Shaping a nanobody against an archaeal reactive intermediate/imine deaminase

A lysine on a helix of the target, an archaeal reactive intermediate/imine deaminase, offers a binder both a charged tip and a long hydrocarbon stem. Beside that helix lie a glycine-rich loop near the start of the chain and a second loop bearing a tyrosine. Nothing here is measured: the structures and outcomes all come from structure prediction.

Target sequence: MARKTIPAGGTLPFSKATIHDSKYVMEISGQVGLNPETGKLEEGIEQQTIRTLENIKQILSEKGWNFNNLIKVRIFLIDMADYSKVNKIYAKHFSGEYPARVALAVKELPLGALIEIDCTAAGDVIKV

Starting nanobody: EVQLVESGGGLVQAGGSLRLSCVASGIDIEDHFIAWYRQPPGNERDWVATIFDKNLQYADSVKGRFTVSRDNAKNTLYLQMNSLEPEDTATYYCWDEESEIWGQGTLVTVSS

Predicted complex (target, then binder):
Amino acid sequence: MARKTIPAGGTLPFSKATIHDSKYVMEISGQVGLNPETGKLEEGIEQQTIRTLENIKQILSEKGWNFNNLIKVRIFLIDMADYSKVNKIYAKHFSGEYPARVALAVKELPLGALIEIDCTAAGDVIKV
Amino acid sequence: EVQLVESGGGLVQAGGSLRLSCVASGIDIEDHFIAWYRQPPGNERDWVATIFDKNLQYADSVKGRFTVSRDNAKNTLYLQMNSLEPEDTATYYCWDEESEIWGQGTLVTVSS
């Protein structure tokens, strides 16, 4: 059982809390929309968000995990005006309950990124 | 311009059913967080249910009795309300998260 949630009781893609008794915890360093093939940031908030989430998905997959293993997500944005667009892209990675989440505006991100996401995941099985 | 128009409200006896509709224009509802809220007489607006993509969320008070669905071709959100109770009496609104636009509301009255 990857996680249990306390729902937020509203419209946005996060839970009030996440509870787990999982055997393993994965702490994922902050990811930006860096394209691993080109070595460059994607252009614009939409493509950077898609790439950031794909980079996280790749990290999770190295141990056979997916977004349903996420228990906490932290979203850092340059501009909160992008929040709704980010939420739409983010929410499509989930088909059930969402992990706990925080989103906030920051002055600057590495490489001049528009978005950075870090997260914590949990699971009972590690695959190679 | 975003517009949301609710319909389907009315008077129904306890235990009955109603289906509400919310027709949207100015947005594609499949790409938005769209929610149902309700405002009981003399009370504040309460969240009822939300749909986005494949994700459906319901308030505890309506789980198992209410079902949200949508028809993307008609750009319409539905709320199927079964096993209605007098406490479900309220004006029902749909709401678009991005634009923060509310519909005009449709009144549901459940009599005992």
């Amino acid at each position: 059982m990857a996680r249990k949630t306390i729902p937020a009781g509203g419209t946005l893609p996060f839970s009030k809390a996440t509870i787990h008794d999982s055997k393993y915890v994965m702490e994922i360093s902050g990811q930006v929309g860096l394209n691993p093939e080109t070595g460059k940031l994607e252009e614009g908030i939409e493509q950077q968000t898609i790439r950031t989430l794909e980079n996280i998905k790749q990290i999770l997959s190295e141990k056979g995990w997916n977004f349903n293993n996420l228990i906490k997500v932290r979203i850092f944005l340059i501009d909160m005006a992008d929040y709704s667009k980010v939420n739409k892209i983010y929410a499509k990675h989930f088909s059930g309950e969402y992990p706990a989440r925080v989103a906030l505006a920051v002055k600057e991100l590495p490489l001049g990124a528009l978005i950075e996401i870090d997260c914590t995941a949990a699971g009972d099985v590690i695959k190679v | 311009e975003v517009q949301l128009v609710e319909s389907g409200g009315g008077l129904v006896q306890a235990g009955g059913s109603l289906r509400l509709s919310c027709v949207a224009s100015g947005i594609d509802i499949e790409d938005h967080f769209i929610a149902w809220y309700r405002q009981p007489p003399g009370n504040e607006r309460d969240w009822v249910a939300t749909i986005f993509d494949k994700n459906l969320q319901y308030a505890d008070s309506v789980k198992g009795r209410f079902t949200v669905s949508r028809d993307n071709a008609k750009n319409t959100l539905y709320l199927q309300m079964n096993s209605l109770e007098p406490e479900d009496t309220a004006t029902y609104y749909c709401w678009d998260e991005e634009s923060e636009i509310w519909g005009q509301g449709t009144l549901v009255t459940v009599s005992s």

Residues are numbered sequentially along each chain, without an antibody numbering scheme. Mutations are always in the nanobody, and the residues they touch are the target's. Each candidate is built on and compared with the running best, initially the starting nanobody.

Thr50Tyr and Phe52Tyr alter CDR2, where the threonine rests on target Thr11 and the phenylalanine covers Lys88, Ala91 and Lys92 on the helix. What verdict describes the predicted effect on binding? Decline. The candidate cannot be placed reliably on the target. Extra bulk at 50 or a hydroxyl at 52 may disturb the fit.

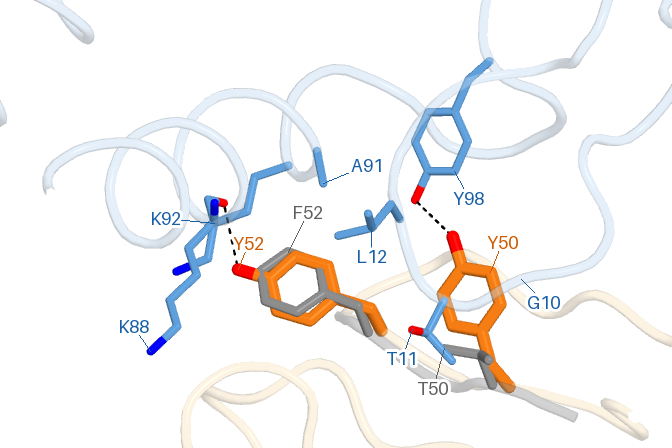
Thr50Tyr and Phe52Tyr near target Thr11, Lys88, Ala91 and Lys92, with old side chains gray, new ones orange and target residues blue. Dashes in these pictures mark polar contacts in a single prediction; the discussion ignores those that don't recur across predictions.

Could Phe52Gln and Trp95His, replacing the ring on that helix and a CDR3 ring against target Thr11, weaken the interaction? Yes, it is predicted to be far weaker. No dependable binding geometry emerges. Both replacements are smaller and more polar, so lost hydrophobic contact is a plausible cause.

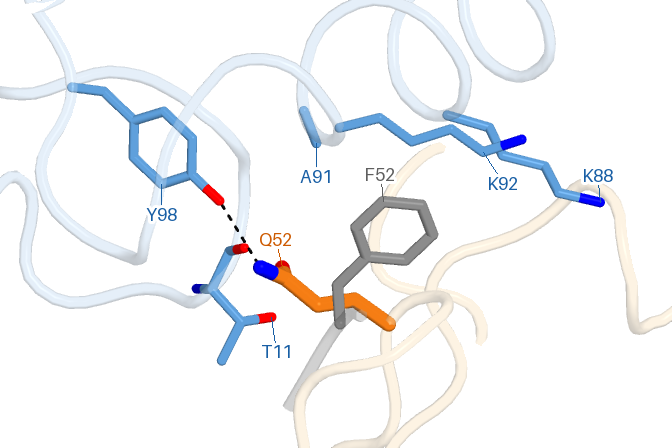
Phe52Gln beside target Lys88, Ala91 and Lys92.

In CDR1, Ile29Leu changes a residue with no lasting target contact, and His32Asn one that only grazes target Lys88. Is binding tighter or looser? Neither, really, in the prediction, and the running best stays. Asn32 gains a hydrogen bond to Lys88, but this brings the pair no evident benefit.

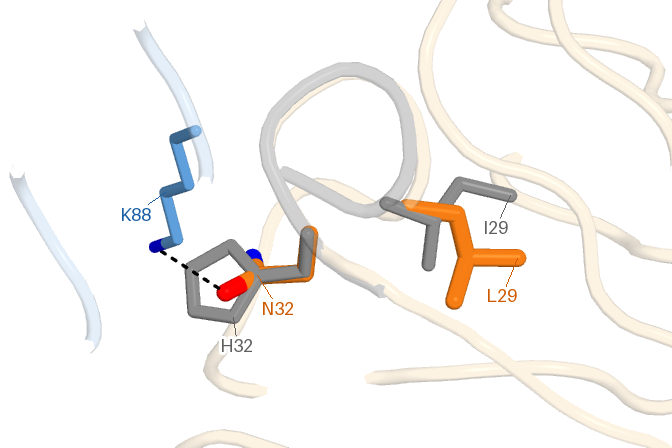
His32Asn and Ile29Leu, shown with target Lys88.

Gln57Arg replaces a CDR2 residue that skims target Gly96, Glu97 and Tyr98. Glu98Asp shortens a CDR3 acid that touches target Ser84 and forms a salt bridge with Lys88. What is the computed consequence for binding? Improvement, and both mutations are carried forward.

Arg57 hydrogen-bonds to the backbone of target Gly10, forms a salt bridge with target Glu97 and lies against Tyr98. Asp98 keeps the bridge to Lys88 and hydrogen-bonds to Ser84. The binder's Trp47 and Thr50 also gain bonds to the Gly10 backbone, while its own Glu97 trades a bond to target Ser84 for one to Thr11. Arginine's reach may tie the two target loops to the binder, and the shorter acid may fit the helix better, but their contributions cannot be separated.

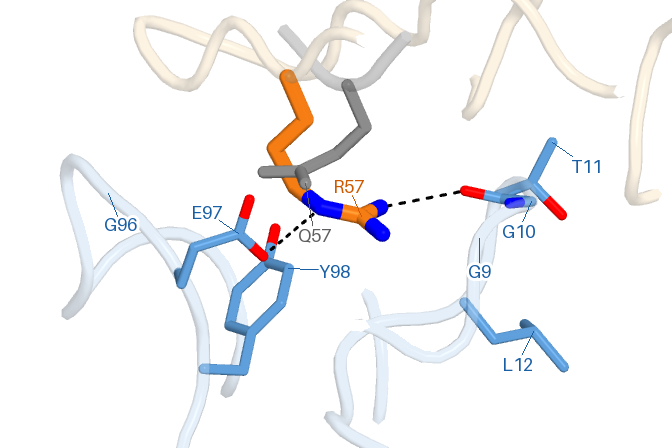
Gln57Arg among target Gly10, Gly96, Glu97 and Tyr98.

The binder's Phe33 nestles among target Thr11, Pro13, Asn87, Lys88 and Ala91. Its Asn55 touches target Ser95 and hydrogen-bonds to Tyr98 and the backbones of Phe94 and Gly96. Could Phe33Ile with Asn55Trp weaken the interaction? Yes, the predicted loss is large. The modelled complex becomes uncertain. Isoleucine lacks the ring's flat face, and tryptophan probably cannot reproduce the small amide's bonds.

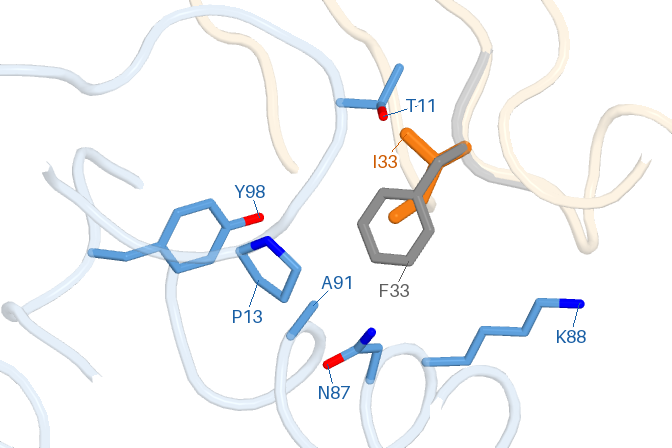
Phe33Ile laid onto the earlier design's pose, among target Thr11, Pro13, Asn87, Lys88 and Ala91.

Phe52Trp enlarges the ring on the target helix, and Glu97Gln neutralizes the CDR3 acid that bonds to target Thr11 and touches Leu12. Tighter or looser? Much looser, by prediction. There is no trustworthy arrangement to inspect, though crowding at 52 or the missing charge at 97 could be responsible.

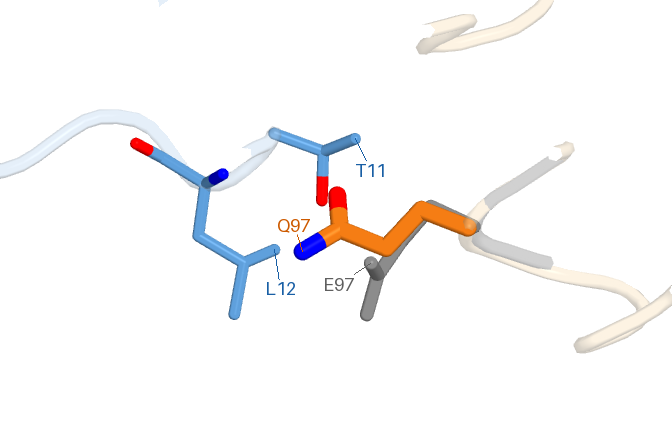
Glu97Gln laid onto the earlier design's pose, beside target Thr11 and Leu12.

Phe33His changes the ring between the target's glycine-rich loop and helix, while Asp53Gln replaces an acid resting on target Lys92. Which word sums up the expected effect on binding? Decline, and a steep one. The nanobody's position is left in doubt. Histidine may be too polar for this niche, and removing an acid beside a lysine may cost some attraction.

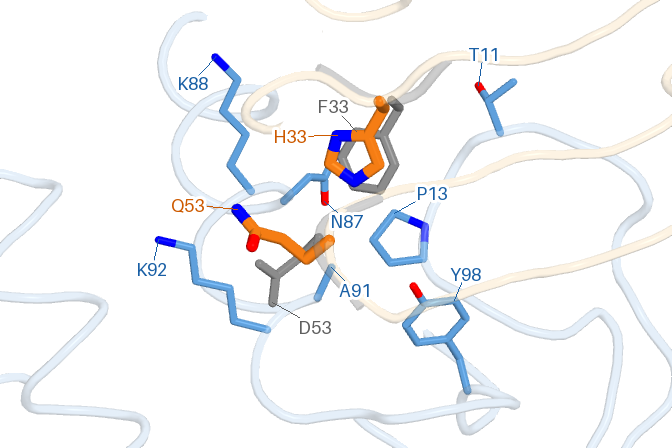
Phe33His and Asp53Gln with target Thr11, Pro13, Lys88 and Lys92.

Thr50 bonds to the backbone of target Gly10 and touches Thr11, while Asn55 bonds to the tyrosine-bearing loop. Might Thr50Leu and Asn55Asp weaken the interaction? Yes, it is expected to weaken greatly. New contacts cannot be read with confidence, but both mutations remove a side-chain hydrogen-bond donor, which may matter opposite exposed backbone.

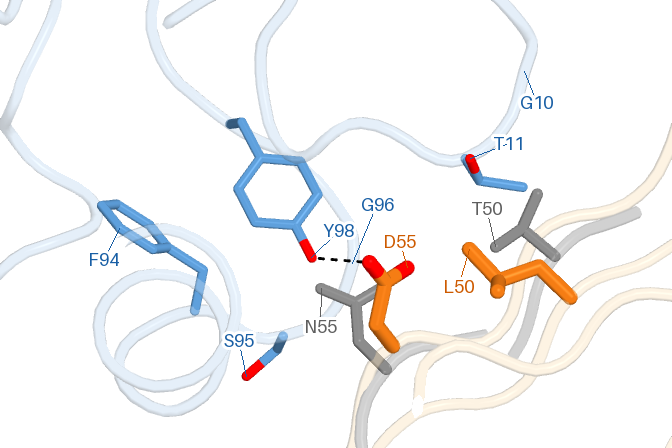
Asn55Asp and Thr50Leu near target Gly10, Phe94, Gly96 and Tyr98.

Asp31 bonds to target Lys88 through its own backbone, and the binder's Glu97 meets target Thr11 and Leu12. Tighter or looser binding after Asp31Gly and Glu97Met? Far looser, as modelled, with no settled placement. Glycine could make CDR1 too flexible, and methionine is a poor substitute for a hydrogen-bonding carboxylate.

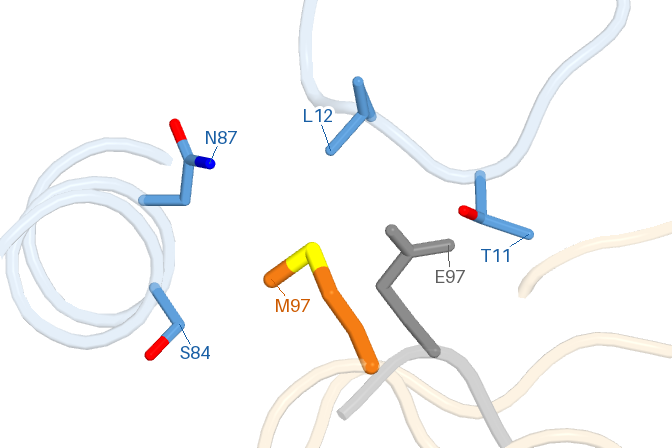
Glu97Met with target Thr11, Leu12, Ser84 and Asn87.

His32Asn again replaces the histidine that brushes target Lys88, now alongside Glu100Lys, at a CDR3 position without steady target contact. What is the predicted consequence? Improvement, and both mutations join the running best. Asn32 hydrogen-bonds to Lys88, while Lys100 finds no consistent partner. Since His32Asn brings no gain when paired with Ile29Leu, the charge reversal may contribute, but the contacts do not show how.

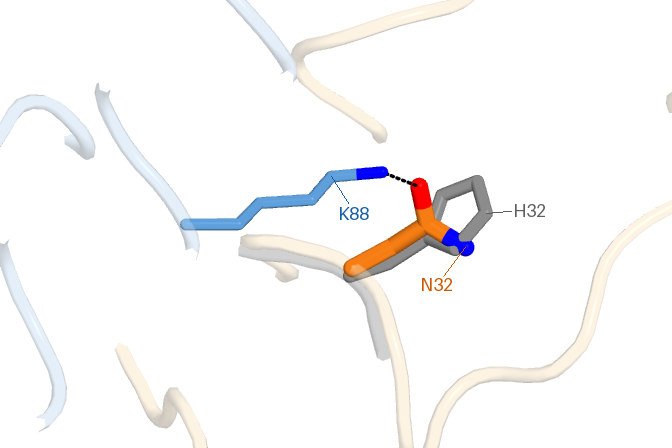
His32Asn beside target Lys88.

Asn55Gly removes the side chain that now bonds to target Tyr98 and the Gly96 backbone, and Lys100Glu restores the original acid at a position lacking a steady partner. Could this weaken the interaction? Yes, sharply, according to the prediction. Gly55 hardly reaches target Ser95 and Gly96, and Glu100 remains unengaged, although Arg57 gains contact with Gly96. The lost hydrogen bonds are a likely cause, and the reversal at 100 may add to it.

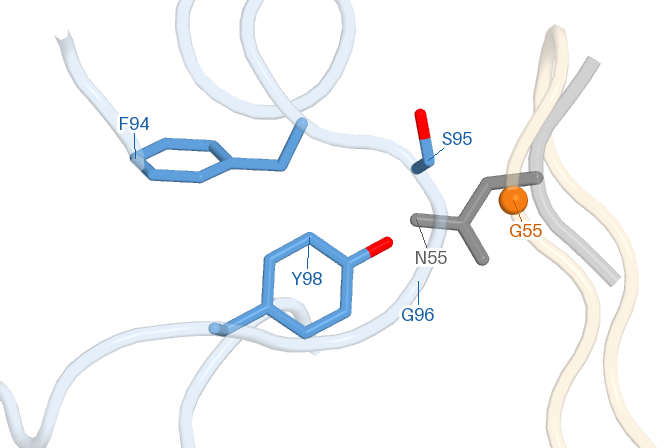
Asn55Gly beside target Phe94, Ser95, Gly96 and Tyr98.

Ala35Ile enlarges a residue just within reach of target Thr11, and Asp98Lys reverses the charge of the one bonded to target Ser84 and Lys88. Tighter or looser? Computed binding is much looser. No convincing complex forms. Lys98 would probably repel the target lysine, and isoleucine may crowd Thr11.

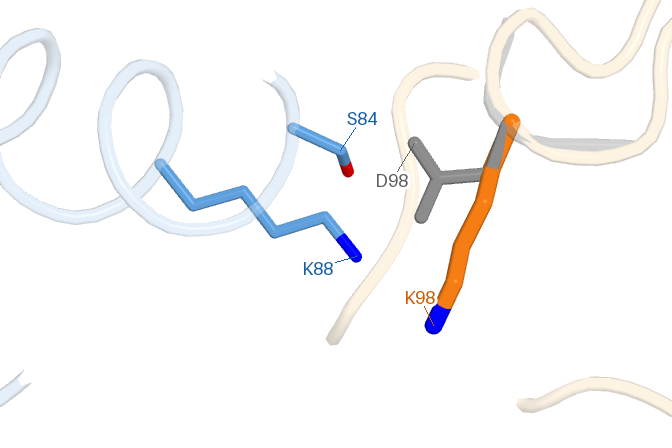
Asp98Lys laid onto the earlier design's pose, near target Ser84 and Lys88.

Thr50Ala and Glu97Ser trim two side chains that hydrogen-bond to the target's glycine-rich loop, at Gly10 and Thr11 respectively. A verdict on the modelled change in binding? Decline, by a wide margin. Ala50 makes only glancing contact with Gly10 and Thr11, as does Ser97 with Thr11 and Leu12. Both bonds vanish, suggesting that these small side chains cannot hold the loop.

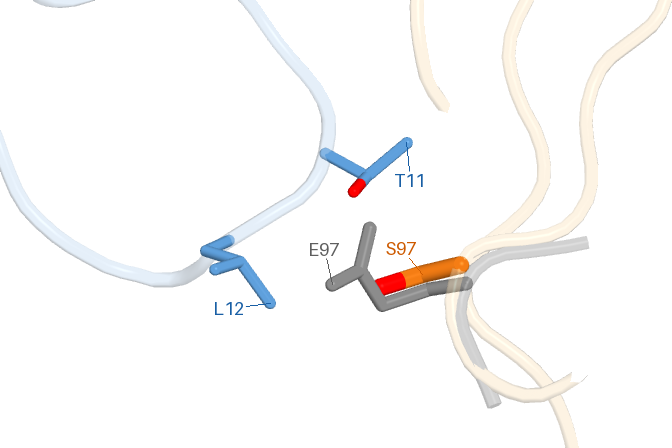
Glu97Ser beside target Thr11 and Leu12.

Could Phe33Leu, replacing the ring that spans target loop and helix, and Glu97Asp, shortening the acid on target Thr11 and Leu12, weaken the interaction? Yes, a large loss is predicted. Leu33 retains only Lys88, and Asp97 keeps its bond to Thr11 but leaves Leu12. Hydrogen bonds from the binder's Asp31, Trp47 and Asp98 to target Lys88, Gly10 and Ser84 also disappear, so the smaller side chains seem to unsettle the wider interface.

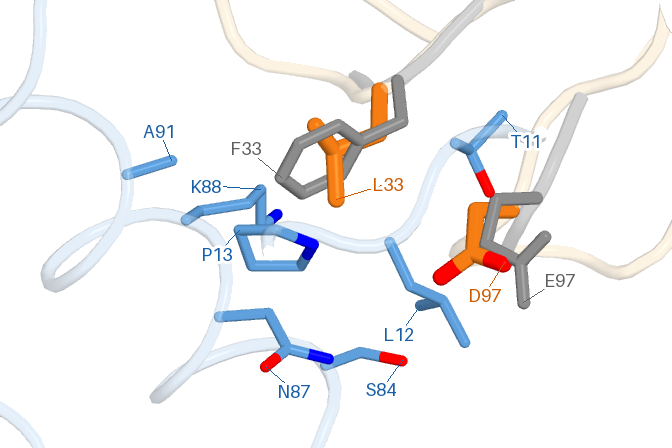
Phe33Leu and Glu97Asp among target Thr11, Leu12, Pro13 and Lys88.

In the running best, Arg57 bonds to the backbones of target Gly10 and Leu12 and leans on Tyr98, while the binder's Glu97 holds target Thr11 and Leu12. Tighter or looser after Arg57Asn and Glu97Asp? Looser, in the prediction. Asn57 merely skims the tyrosine-bearing loop, while Asp97 still bonds to Thr11 and touches Leu12. The binder's Tyr37 gains contact with Thr11 as Phe33 loses it, and Thr50 loses its bond to Gly10. Asparagine looks too short to span the loops, though the shorter acid may share the blame.

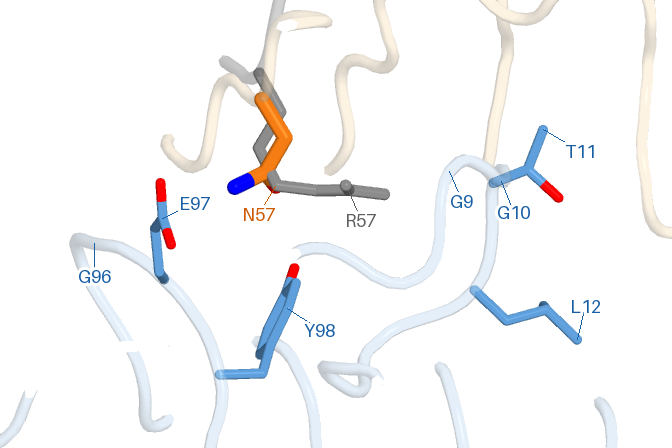
Arg57Asn among target Gly10, Leu12, Glu97 and Tyr98.

Asn32Asp adds a charge to one partner of target Lys88, and Asp98Asn removes it from another, which also bonds to Ser84. What change in binding is expected? None, essentially, so the running best is kept. Asp32 scarcely meets Lys88, Asn98 hydrogen-bonds to both Ser84 and Lys88, and Arg57 regains its salt bridge with target Glu97. These gains and losses may roughly cancel.

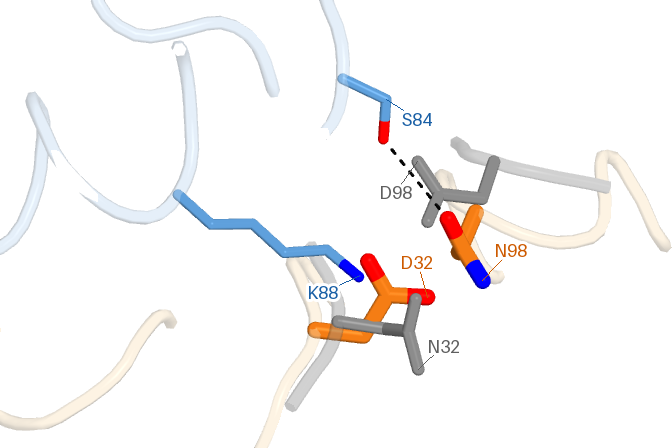
Asp98Asn and Asn32Asp with target Ser84 and Lys88.

Asp53 lies against target Lys92, and Asn55 bonds to target Gly96 and Tyr98. Could Asp53Gln with Asn55Leu weaken the interaction? Yes, weaker binding is predicted. Gln53 all but loses Lys92, while Leu55 settles against Ala91, Ser95 and Tyr98 without hydrogen bonds. Nonpolar contact apparently does not repay what the pair gives up.

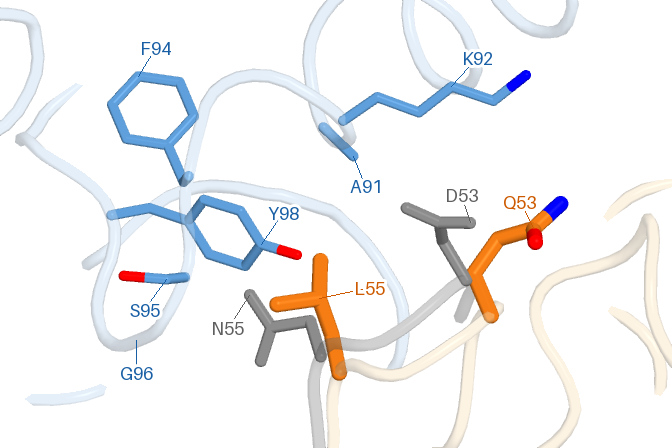
Asn55Leu and Asp53Gln near target Ala91, Lys92, Ser95 and Tyr98.

Phe33Ile and Phe52Pro replace both rings that meet target Lys88 and Ala91. Is binding tighter or looser? Far looser, as computed. The candidate finds no reliable seat on the target. It probably misses the broad aromatic surfaces, and proline may also distort CDR2.

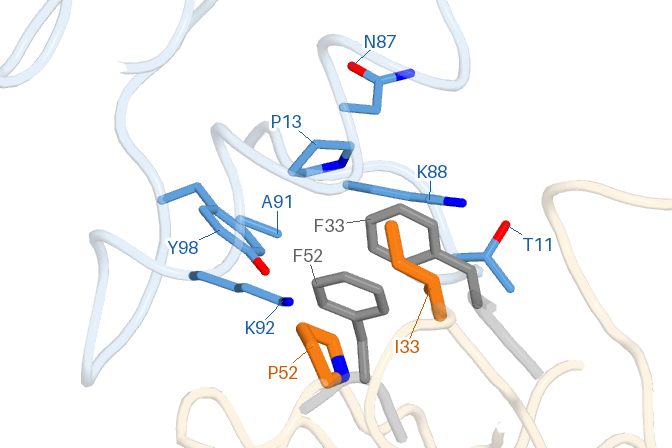
Phe33Ile and Phe52Pro with target Pro13, Lys88, Ala91 and Lys92.

Phe33Gln and Glu97Gln put amides in place of the ring between target loop and helix and the acid on target Thr11 and Leu12. Which verdict fits the predicted effect? Decline, a large one. Gln33 touches Thr11 and bonds to its backbone but gives up Pro13 and the helix, and Trp47 loses its bond to Gly10. Gln97 preserves the acid's contacts, which points toward the missing ring without excluding the missing charge.

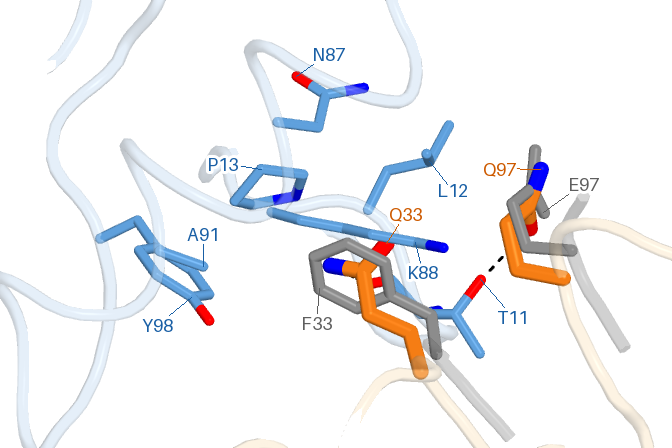
Phe33Gln and Glu97Gln among target Thr11, Leu12, Pro13 and Lys88.

The best design overall carries His32Asn, Gln57Arg, Glu98Asp and Glu100Lys. It is predicted to bind far better than the starting nanobody, with moderate confidence in the modelled interface.

Final nanobody: EVQLVESGGGLVQAGGSLRLSCVASGIDIEDNFIAWYRQPPGNERDWVATIFDKNLRYADSVKGRFTVSRDNAKNTLYLQMNSLEPEDTATYYCWDEDSKIWGQGTLVTVSS

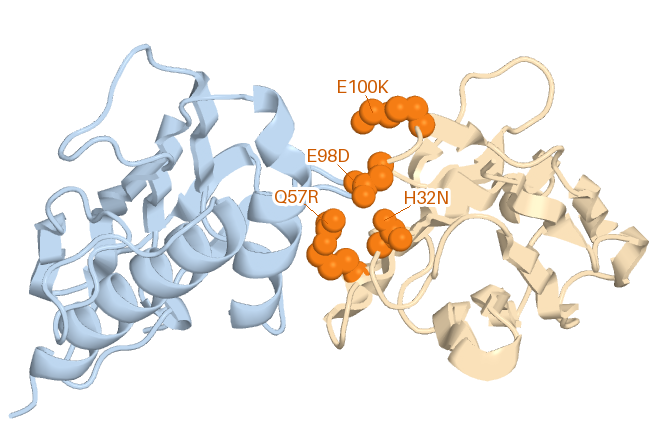
The whole final complex, with the target pale blue, the binder pale orange and side chains that differ from the start as orange spheres.

What does this target want from a binder? The predictions favor phenylalanine at binder positions 33 and 52, the first between the glycine-rich loop and the helix, the second over target Lys88, Ala91 and Lys92. They favor polar partners around Lys88: the backbone of binder residue 31, asparagine at 32 and aspartate at 98, although exchanging those last two does about as well.

Along the target's loops, they favor hydrogen bonding with the right reach: the binder's Trp47 and Thr50 for target Gly10, glutamate at 97 for Thr11, asparagine at 55 for Gly96 and Tyr98, and a long arginine at 57 touching both loops. Because every candidate pairs two mutations, each preference is an inference. The changes to avoid, on these predictions, are replacing either phenylalanine, resizing Thr50, removing the amide at 55, shortening Arg57, shortening or neutralizing the acid at 97, and placing a positive charge at 98 opposite the target's Lys88.